# A nanobody against a Paenibacillus nuclease-domain protein

The target is the Phage-Barnase-EndoU-ColicinE5/D-RelE like nuclease 2 domain-containing protein from Paenibacillus.

Target sequence: MKENIYALYNGTEYEAGIANDQEVVLRSNDPAVLNRGFILYKGLKYIKKVKRTELTDIYKKYYQAKYKNYQFVVTEDSDDKLLIIATYMDYKICEQLGMEMVDRGVYQKWVQKNEVELSITRKPI

Starting nanobody, numbered sequentially like the target: EVQLLESGGGEVQPGGSLRLSCAASGFTVSDAQMSWYRQAPGKQREWVSYIGPDGSTDYAESVKGRFTISRDNAKNTLYLQMSSLRAEDTAVYYCAKRVDYKVDDGQSYVEFVWGQGTLVTVKP

Folding the sequences together gives this model.
Amino acid sequence: MKENIYALYNGTEYEAGIANDQEVVLRSNDPAVLNRGFILYKGLKYIKKVKRTELTDIYKKYYQAKYKNYQFVVTEDSDDKLLIIATYMDYKICEQLGMEMVDRGVYQKWVQKNEVELSITRKPI
Amino acid sequence: EVQLLESGGGEVQPGGSLRLSCAASGFTVSDAQMSWYRQAPGKQREWVSYIGPDGSTDYAESVKGRFTISRDNAKNTLYLQMSSLRAEDTAVYYCAKRVDYKVDDGQSYVEFVWGQGTLVTVKP
């Protein structure tokens, strides 16, 4: 699973990674952040290590999709399609929707982006 | 730190047997959802088997009746007993710790920690 942590720092949302209990690494591709104490790391990525207490918020973003009146988690995005995942859903519903079982109780399907209603859930960490 | 180390792979004749092991550290195997996956050359990684904290097991249809997942709680080790092996079972086999993170009522985000893999080759 890819990292999906974000932090709100001085009014701006950045991609983030947890360095330790007290520190977070902010990431950006925008060179304007050099004026905000970021440094260029390994070519094209700008980073800044900050204390967790300096953040307004830190959270994971989860994308969810409503597909044929059922709610799913989105785990991948490719061109015009999304990979939707169901856990703990009635297997008969998953079969009716044409979903494939890919682990115990885990069903997935690639669906068209125009077939779903997307939403974002933010979970504080 | 969670770590998973697979072993027991090797070459075997069709119809033969192998037992794969997955030594775990940083967590207790009997408290976790554990799965075996495999990846054949040029193919996507596919699920093989599952064992849950409650001891329940499940298998992909292609391996039912031939493979058995188990664990040894004293050794903190997951096993995959493979028998009646076929050429199509040739793959790198991966041990995986599965963690479900609840997103809202009834939906979970599923994450894995992977081992390095062990190669199983079934000779033609």
């Amino acid at each position: 699973m890819k990292e999906n942590i974000y932090a709100l720092y001085n009014g701006t949302e950045y991609e983030a990674g947890i360095a330790n209990d007290q520190e977070v690494v902010l990431r950006s591709n925008d060179p304007a952040v050099l004026n905000r104490g970021f440094i260029l790391y390994k070519g094209l990525k700008y980073i800044k290590k900050v204390k967790r207490t300096e953040l307004t918020d830190i959270y994971k973003k989860y994308y969810q999709a409503k597909y044929k009146n059922y709610q799913f988690v989105v785990t991948e995005d490719s061109d015009d399609k999304l990979l939707i995942i169901a856990t703990y859903m009635d297997y008969k519903i998953c079969e009716q929707l044409g979903m494939e079982m890919v682990d115990r109780g885990v069903y997935q399907k690639w669906v068209q982006k125009n077939e779903v209603e997307l939403s974002i859930t933010r979970k504080p960490i | 730190e969670v770590q998973l180390l697979e072993s027991g792979g090797g070459e075997v004749q069709p119809g033969g047997s192998l037992r794969l092991s997955c030594a775990a550290s940083g967590f207790t195997v009997s408290d976790a959802q554990m799965s075996w996956y495999r990846q054949a050359p040029g193919k996507q990684r596919e699920w093989v088997s599952y064992i849950g904290p409650d001891g329940s097991t499940d298998y992909a249809e292609s391996v039912k009746g031939r493979f058995t997942i188990s664990r040894d709680n004293a050794k903190n080790t997951l096993y995959l007993q493979m028998s009646s092996l076929r050429a199509e079972d040739t793959a790198v086999y991966y041990c995986a710790k599965r963690v479900d993170y609840k997103v809202d009522d009834g939906q979970s985000y599923v994450e894995f920690v992977w081992g390095q893999g062990t190669l199983v080759t079934v000779k033609p």

All structures and binding effects described here are computed predictions, and none has been measured at the bench.

## The CDR2 and CDR3 contacts

The first variant has arginine in place of Tyr50 in CDR2 and tryptophan in place of Val103 in CDR3. In the prediction, the pair appears to compromise binding severely. In the starting design, our template, Tyr50 lies against target Arg104, while Val103 nestles among target Tyr62, Gln64 and Thr121. The variant has no reliable pose, so charge repulsion at the first site and crowding at the second are only inferences.

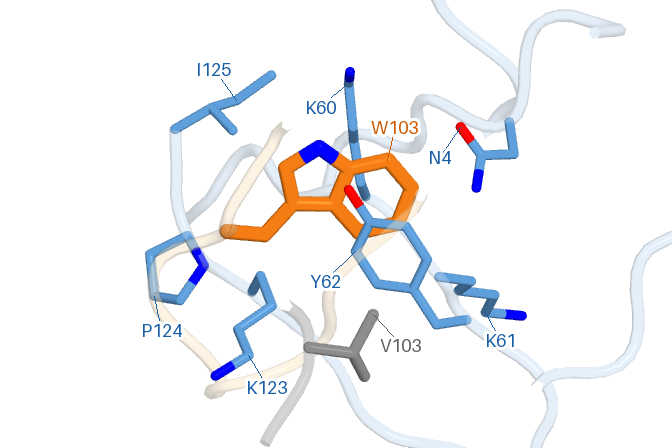
Tryptophan in place of Val103, overlaid on the template's pose, with the old side chain gray, the new one orange and target residues including Tyr62 and Lys123 blue. The close-ups each come from a single predicted structure, whose polar contacts are dashed; only those that persist from model to model count as bonds in the text.

Substituting serine for Asp58 in CDR2 and asparagine for Arg98 in CDR3 greatly reduces predicted affinity. Asp58 rests against target Arg104, and Arg98 makes a salt bridge to target Asp103 and a hydrogen bond to the Arg104 backbone. No dependable complex emerges. A short, neutral asparagine cannot replace that salt bridge, though either edit could be responsible.

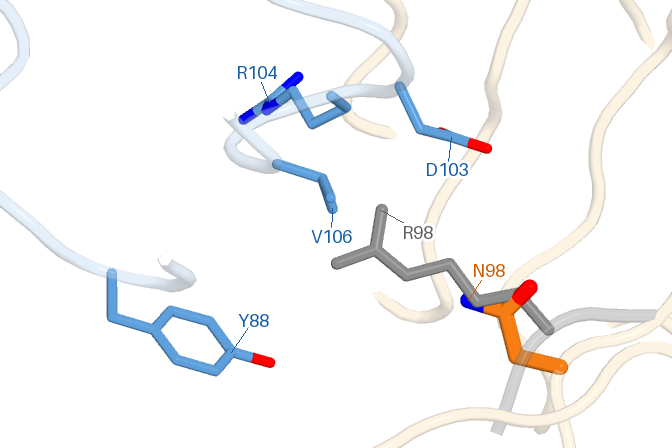
Asparagine in place of Arg98, overlaid on the template's pose beside target Tyr88, Asp103 and Arg104.

If the binder takes aspartate in place of Thr57 in CDR2 and glutamine in place of Ser108 in CDR3, its complex is expected to form less readily. Both original residues hydrogen-bond through their backbones, Thr57 to target Arg104 and Ser108 to target Thr87. Such bonds could survive a change of side chain, and with the new pose uncertain, the contacts do not explain the loss.

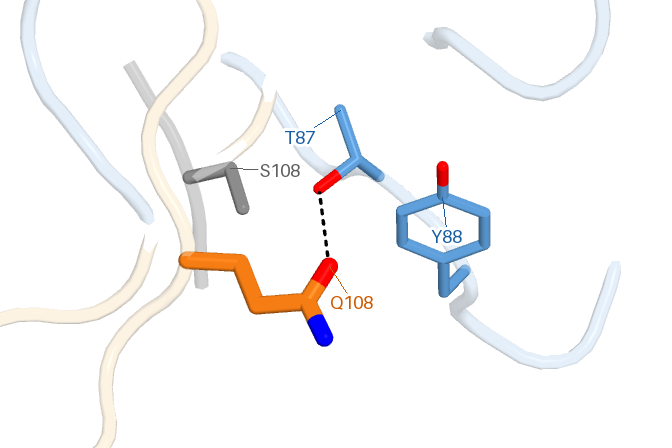
Glutamine in place of Ser108, with target Thr87 and Tyr88.

As modelled, tyrosine in place of Thr57 with aspartate in place of Ser108 appears to weaken binding sharply. The same two backbone bonds are at stake, along with Ser108's packing against target Thr87. Partly burying a carboxylate there might be costly, but the binder cannot be placed well enough to tell.

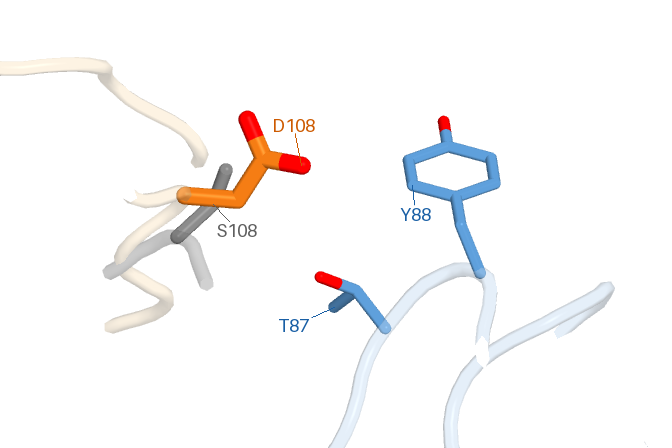
Aspartate in place of Ser108, with target Thr87 and Tyr88.

Putting lysine in place of Arg98 and isoleucine in place of Ser108 strongly reduces computed affinity. Lysine keeps the charge but lacks the branched guanidinium with which arginine can reach both target Asp103 and the Arg104 backbone. Isoleucine may also fit poorly against target Thr87. Without a trustworthy pose, both remain possibilities.

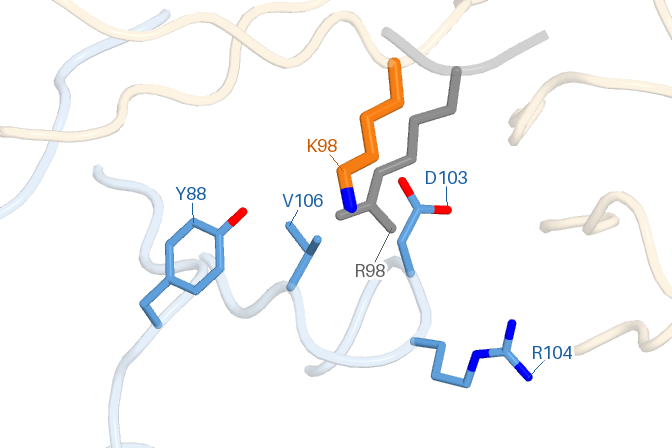
Lysine in place of Arg98, with target Tyr88, Asp103, Arg104 and Val106.

With glutamate in place of Asp100 and arginine in place of Glu111, both in CDR3, the complex is predicted to form far less readily. In the template, Asp100 hydrogen-bonds to target Tyr88 and Glu111 leans on target Met1. The variant finds no convincing pose. The charge reversal is the more drastic edit, but this pair alone cannot assign blame.

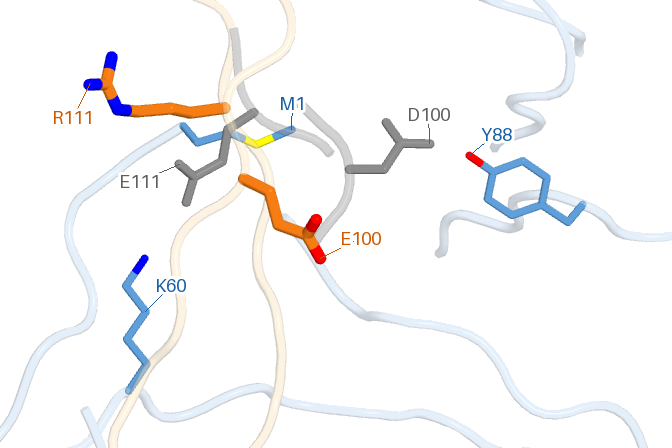
Glutamate in place of Asp100 and arginine in place of Glu111, overlaid on the template's pose with target Met1, Lys60 and Tyr88.

By the calculation, tyrosine in place of Ser108, on its own, appears to boost binding. The tyrosine still packs against target Thr87, although the backbone hydrogen bond there is lost, as is binder Glu111's contact with target Met1. I would infer that a broad ring covers this surface better than a small serine does. This variant becomes the template.

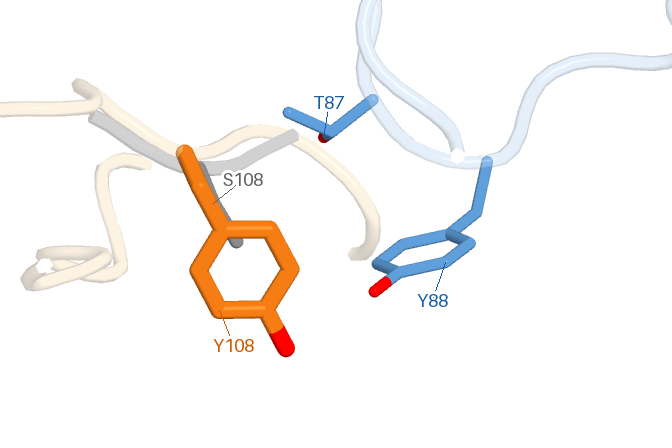
Tyrosine in place of Ser108, with target Thr87 and Tyr88.

## The target's Arg104 loop and neighbouring strands

Placing aspartate at Ser56 in CDR2 is roughly neutral for predicted affinity. The serine only grazes target Arg104, whereas the aspartate forms a salt bridge with it. The attraction may do little more than repay the cost of stripping water from both charges. The template keeps Ser56.

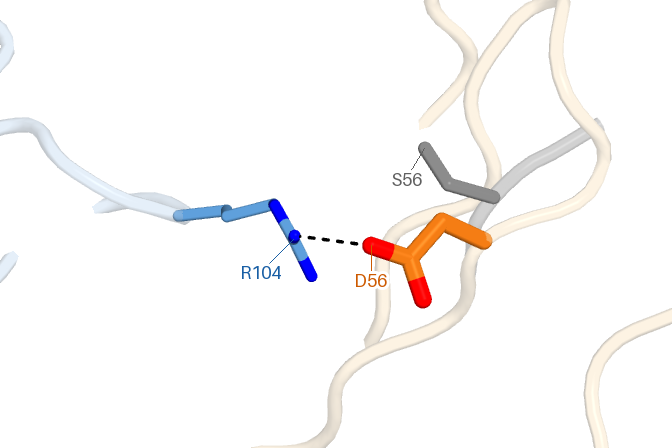
Aspartate in place of Ser56, with target Arg104.

If CDR3 takes serine in place of Gln107 and histidine in place of Tyr109, the complex is expected to form much less readily. Gln107 packs against target Gln71 and Phe72, while serine merely brushes target Gln64 and Val73. Histidine retains Tyr109's contacts with target Tyr62 and Val73 but loses Thr75 and a hydrogen bond to the Met1 backbone. Binder Val103 also leaves target Val73. The smaller side chains seem to cover the strands too thinly, despite a new contact between binder Val110 and target Thr87.

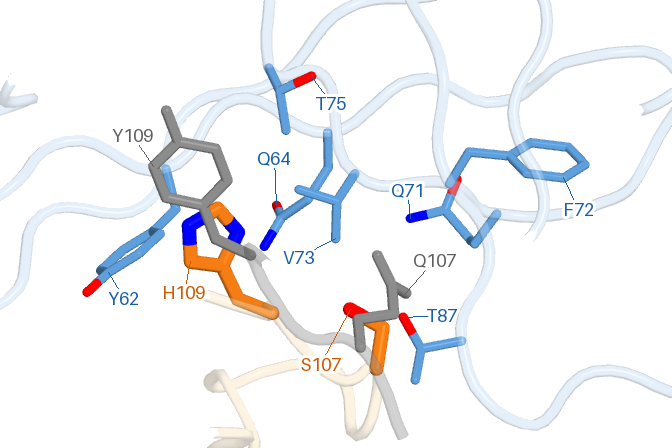
Serine in place of Gln107 and histidine in place of Tyr109, with target Tyr62, Gln71, Phe72, Val73 and Thr75.

In the prediction, aspartate in place of Ser35 in CDR1 with valine in place of Tyr50 appears to compromise binding badly. Ser35 hydrogen-bonds to target Asp103, so an aspartate would probably set two negative charges together. Valine, meanwhile, offers target Arg104 no aromatic face. Both readings rest on the template, since the variant's placement is unresolved.

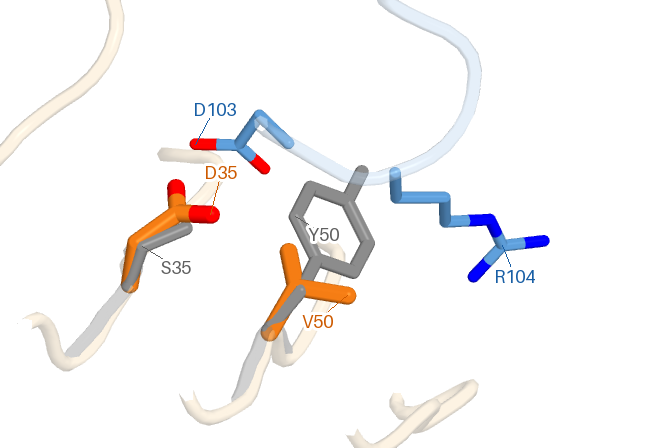
Aspartate in place of Ser35 and valine in place of Tyr50, overlaid on the template's pose with target Asp103 and Arg104.

Introducing tryptophan in place of Asp100 and threonine in place of Gln107 greatly lowers modelled affinity. In this template Asp100 only skims target Tyr88, and Gln107 lies across target Gln71 and Phe72. The indole may be too bulky or the threonine too short, but there is no firm pose to check.

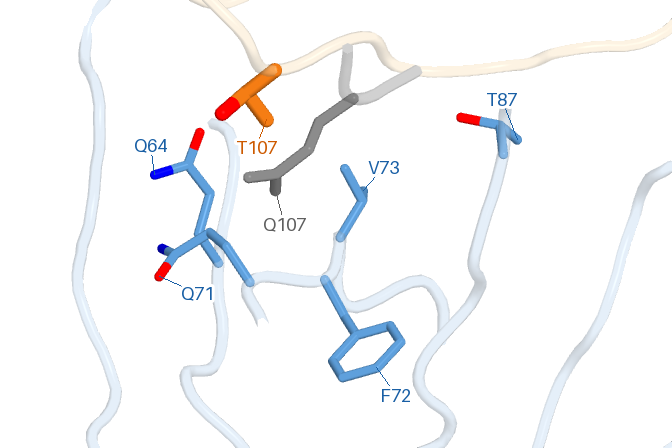
Threonine in place of Gln107, with target Gln64, Gln71, Phe72 and Val73.

Given serine in place of Asp104 in CDR3, the binder is predicted to form its complex about as readily. A glancing contact with target Gln64 becomes a hydrogen bond. Binder Tyr108 gains a backbone bond to target Thr87, while binder Val103 loses its own to target Lys123. The trade looks even, and the template is unchanged.

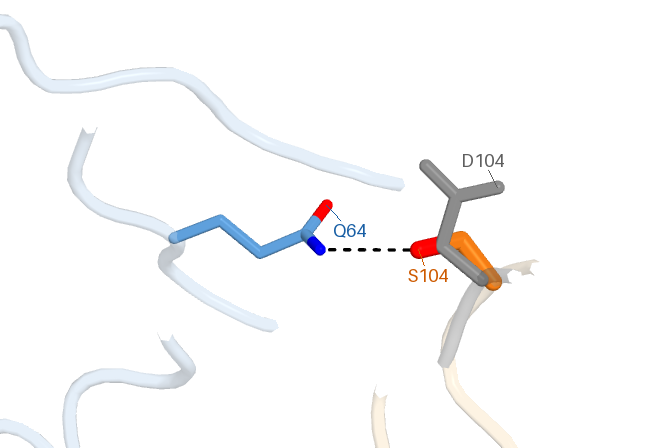
Serine in place of binder Asp104, with target Gln64.

## CDR3 around target Tyr88 and Asp103

As computed, glutamate in place of Asp100 with proline in place of Lys102 appears to strengthen binding. One methylene longer than aspartate, Glu100 both hydrogen-bonds to and packs against target Tyr88, which also gains a bond from binder Gln33. Proline, like the lysine, hardly meets target Lys123, though it might stiffen the loop. Binder Trp47 loses contact with target Val102. Neither edit is isolated, and both enter the template. That glutamate is accepted here casts more suspicion on Arg111 in the earlier pair.

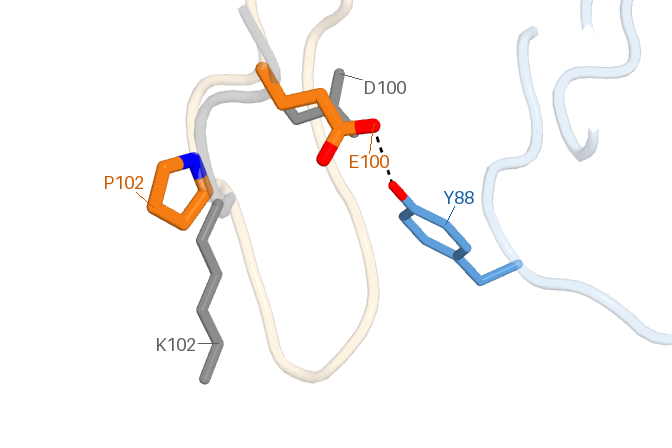
Glutamate in place of Asp100 and proline in place of Lys102, with target Tyr88.

Substituting glutamine for Arg98 and leucine for Phe112 in CDR3 sharply reduces expected affinity. Both original residues engage target Asp103, the arginine by its salt bridge and the phenylalanine by packing. No reliable pose remains. Every replacement of Arg98 has now fared very poorly, which suggests an anchoring role, although each came with a second edit.

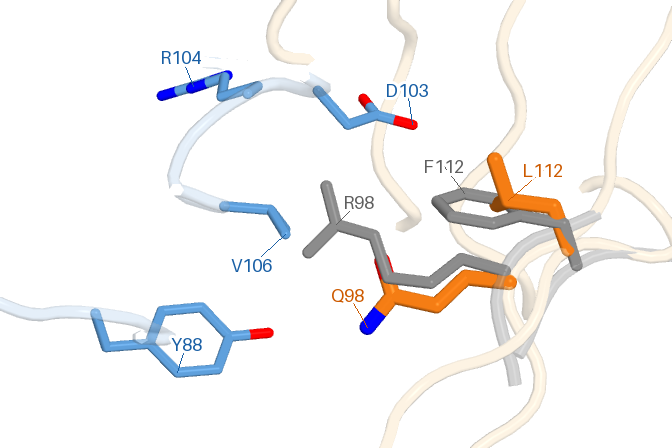
Glutamine in place of Arg98 and leucine in place of Phe112, overlaid on the template's pose with target Tyr88, Asp103 and Arg104.

If the binder takes serine in place of Asp104 and tyrosine in place of Phe112, its complex is predicted to form more readily. Ser104 hydrogen-bonds to target Gln64, as the aspartate does in this template. Tyr112 keeps the ring against target Asp103 and adds a hydrogen bond to it. Since the serine was neutral on an earlier template, the new tyrosine hydroxyl is the likelier cause.

The surroundings adjust too. Binder Trp47 regains target Val102, and binder Thr57 and Arg98 gain hydrogen bonds to target Arg104 and Tyr88, respectively. Binder Tyr37 loses its bond to target Asp103, and binder Asp58 loses a salt bridge to target Arg104. Both edits are carried forward.

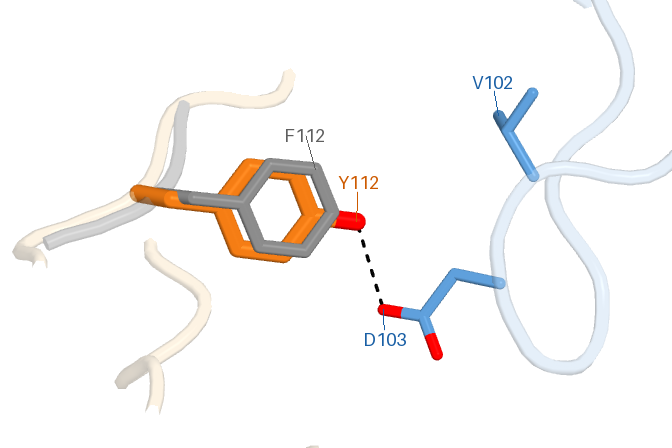
Tyrosine in place of Phe112, with target Val102 and Asp103.

In the model, valine in place of Glu100 with methionine in place of Glu111 appears to impair binding severely. Valine cannot make glutamate's hydrogen bond and scarcely reaches target Tyr88. Glu111 has no steady partner, and methionine only brushes target Glu3. Binder Val103 and Tyr108 also lose their backbone bonds to the target. These losses apparently outweigh new contacts from binder Tyr37 to target Asp103 and binder Val110 to target Thr87.

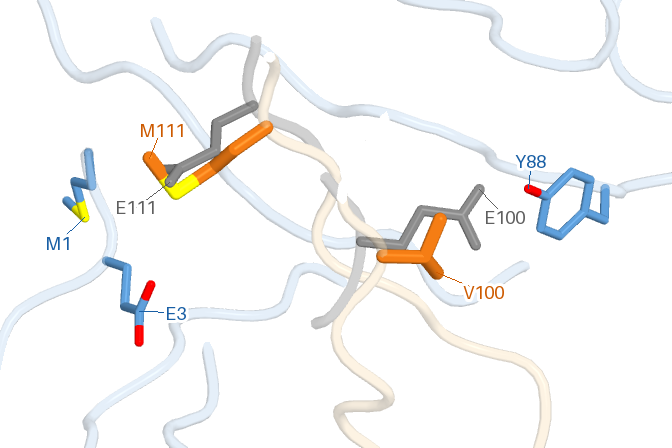
Valine in place of Glu100 and methionine in place of Glu111, with target Met1, Glu3 and Tyr88.

## The CDR3 tip on the target's strands

Putting methionine in place of Val103 and tryptophan in place of Gln107 greatly reduces predicted affinity. Valine touches target Tyr62, Gln64, Val73 and Thr121 and bonds through its backbone to Lys123, whereas methionine keeps only Tyr62. Tryptophan rests on target Gln71 without glutamine's hydrogen bond to that backbone. Binder Pro102 picks up a bond to target Lys123, but binder Thr57, Ser104 and Tyr108 all lose hydrogen bonds, suggesting that the added bulk unseats the loop.

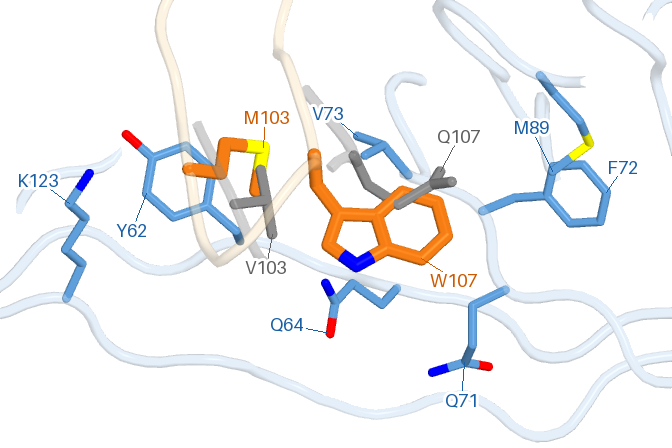
Methionine in place of Val103 and tryptophan in place of Gln107, with target Tyr62, Gln64, Gln71, Val73 and Lys123.

With glutamine in place of Pro102 and histidine in place of Gln107, the complex is expected to form less readily. Histidine preserves the bond to the target's Gln71 backbone and adds packing, while binder position 102 stays marginal to target Lys123. The visible loss is binder Val103's backbone bond to Lys123. Proline may help hold that backbone in place, though the histidine cannot be cleared.

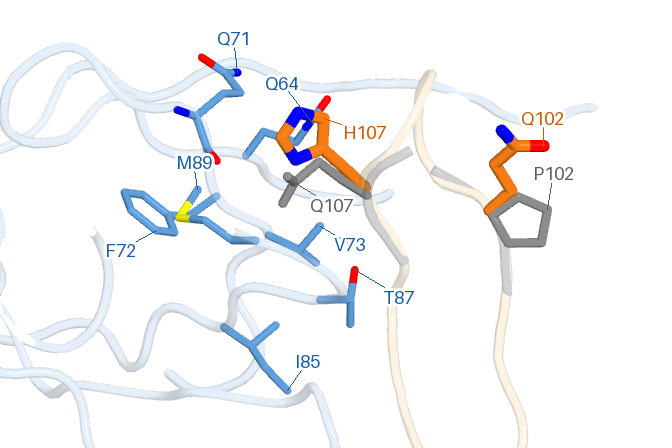
Glutamine in place of Pro102 and histidine in place of Gln107, with target Gln64, Gln71, Phe72 and Val73.

## The whole interface

The best design carries Glu100, Pro102, Ser104, Tyr108 and Tyr112. It is predicted to bind far better than the starting nanobody, with a confidently modelled interface.

Final sequence: EVQLLESGGGEVQPGGSLRLSCAASGFTVSDAQMSWYRQAPGKQREWVSYIGPDGSTDYAESVKGRFTISRDNAKNTLYLQMSSLRAEDTAVYYCAKRVEYPVSDGQYYVEYVWGQGTLVTVKP

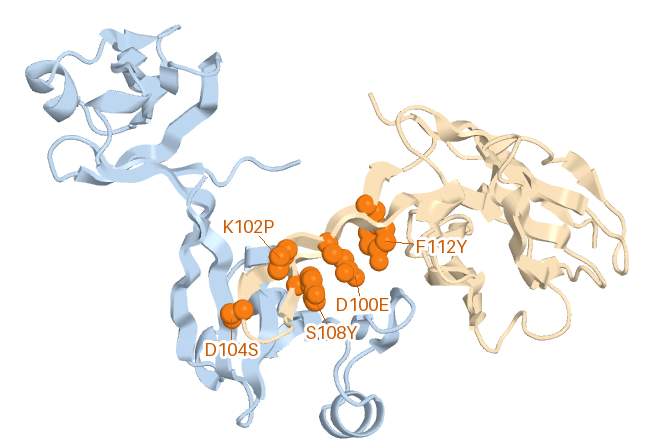
The whole final complex, with the target pale blue, the binder pale orange and the side chains that differ from the start as orange spheres.

The predictions favor a binder that surrounds target Asp103 with hydrogen-bond donors and a positive charge, supplied here by Ser35, Trp47, Tyr112 and Arg98. Next door, target Arg104 is held by the ring of binder Tyr50, by Asp58 and by the Thr57 backbone, and an extra salt bridge from position 56 brings no clear benefit. Target Thr87 and Tyr88 appear best served by a tyrosine at binder position 108 and the reach of a glutamate at 100.

Across the target's strands, the favored CDR3 has a compact valine at 103, possibly steadied by Pro102, a small polar residue at 104, glutamine at 107 and a full tyrosine ring at 109. The warnings come from paired edits and are less certain individually. On the binder, the predictions argue against replacing Arg98 or Tyr50, putting an acid at 35 or an arginine at 111, making position 100 hydrophobic, enlarging Val103, or exchanging Gln107 for something shorter or bulkier.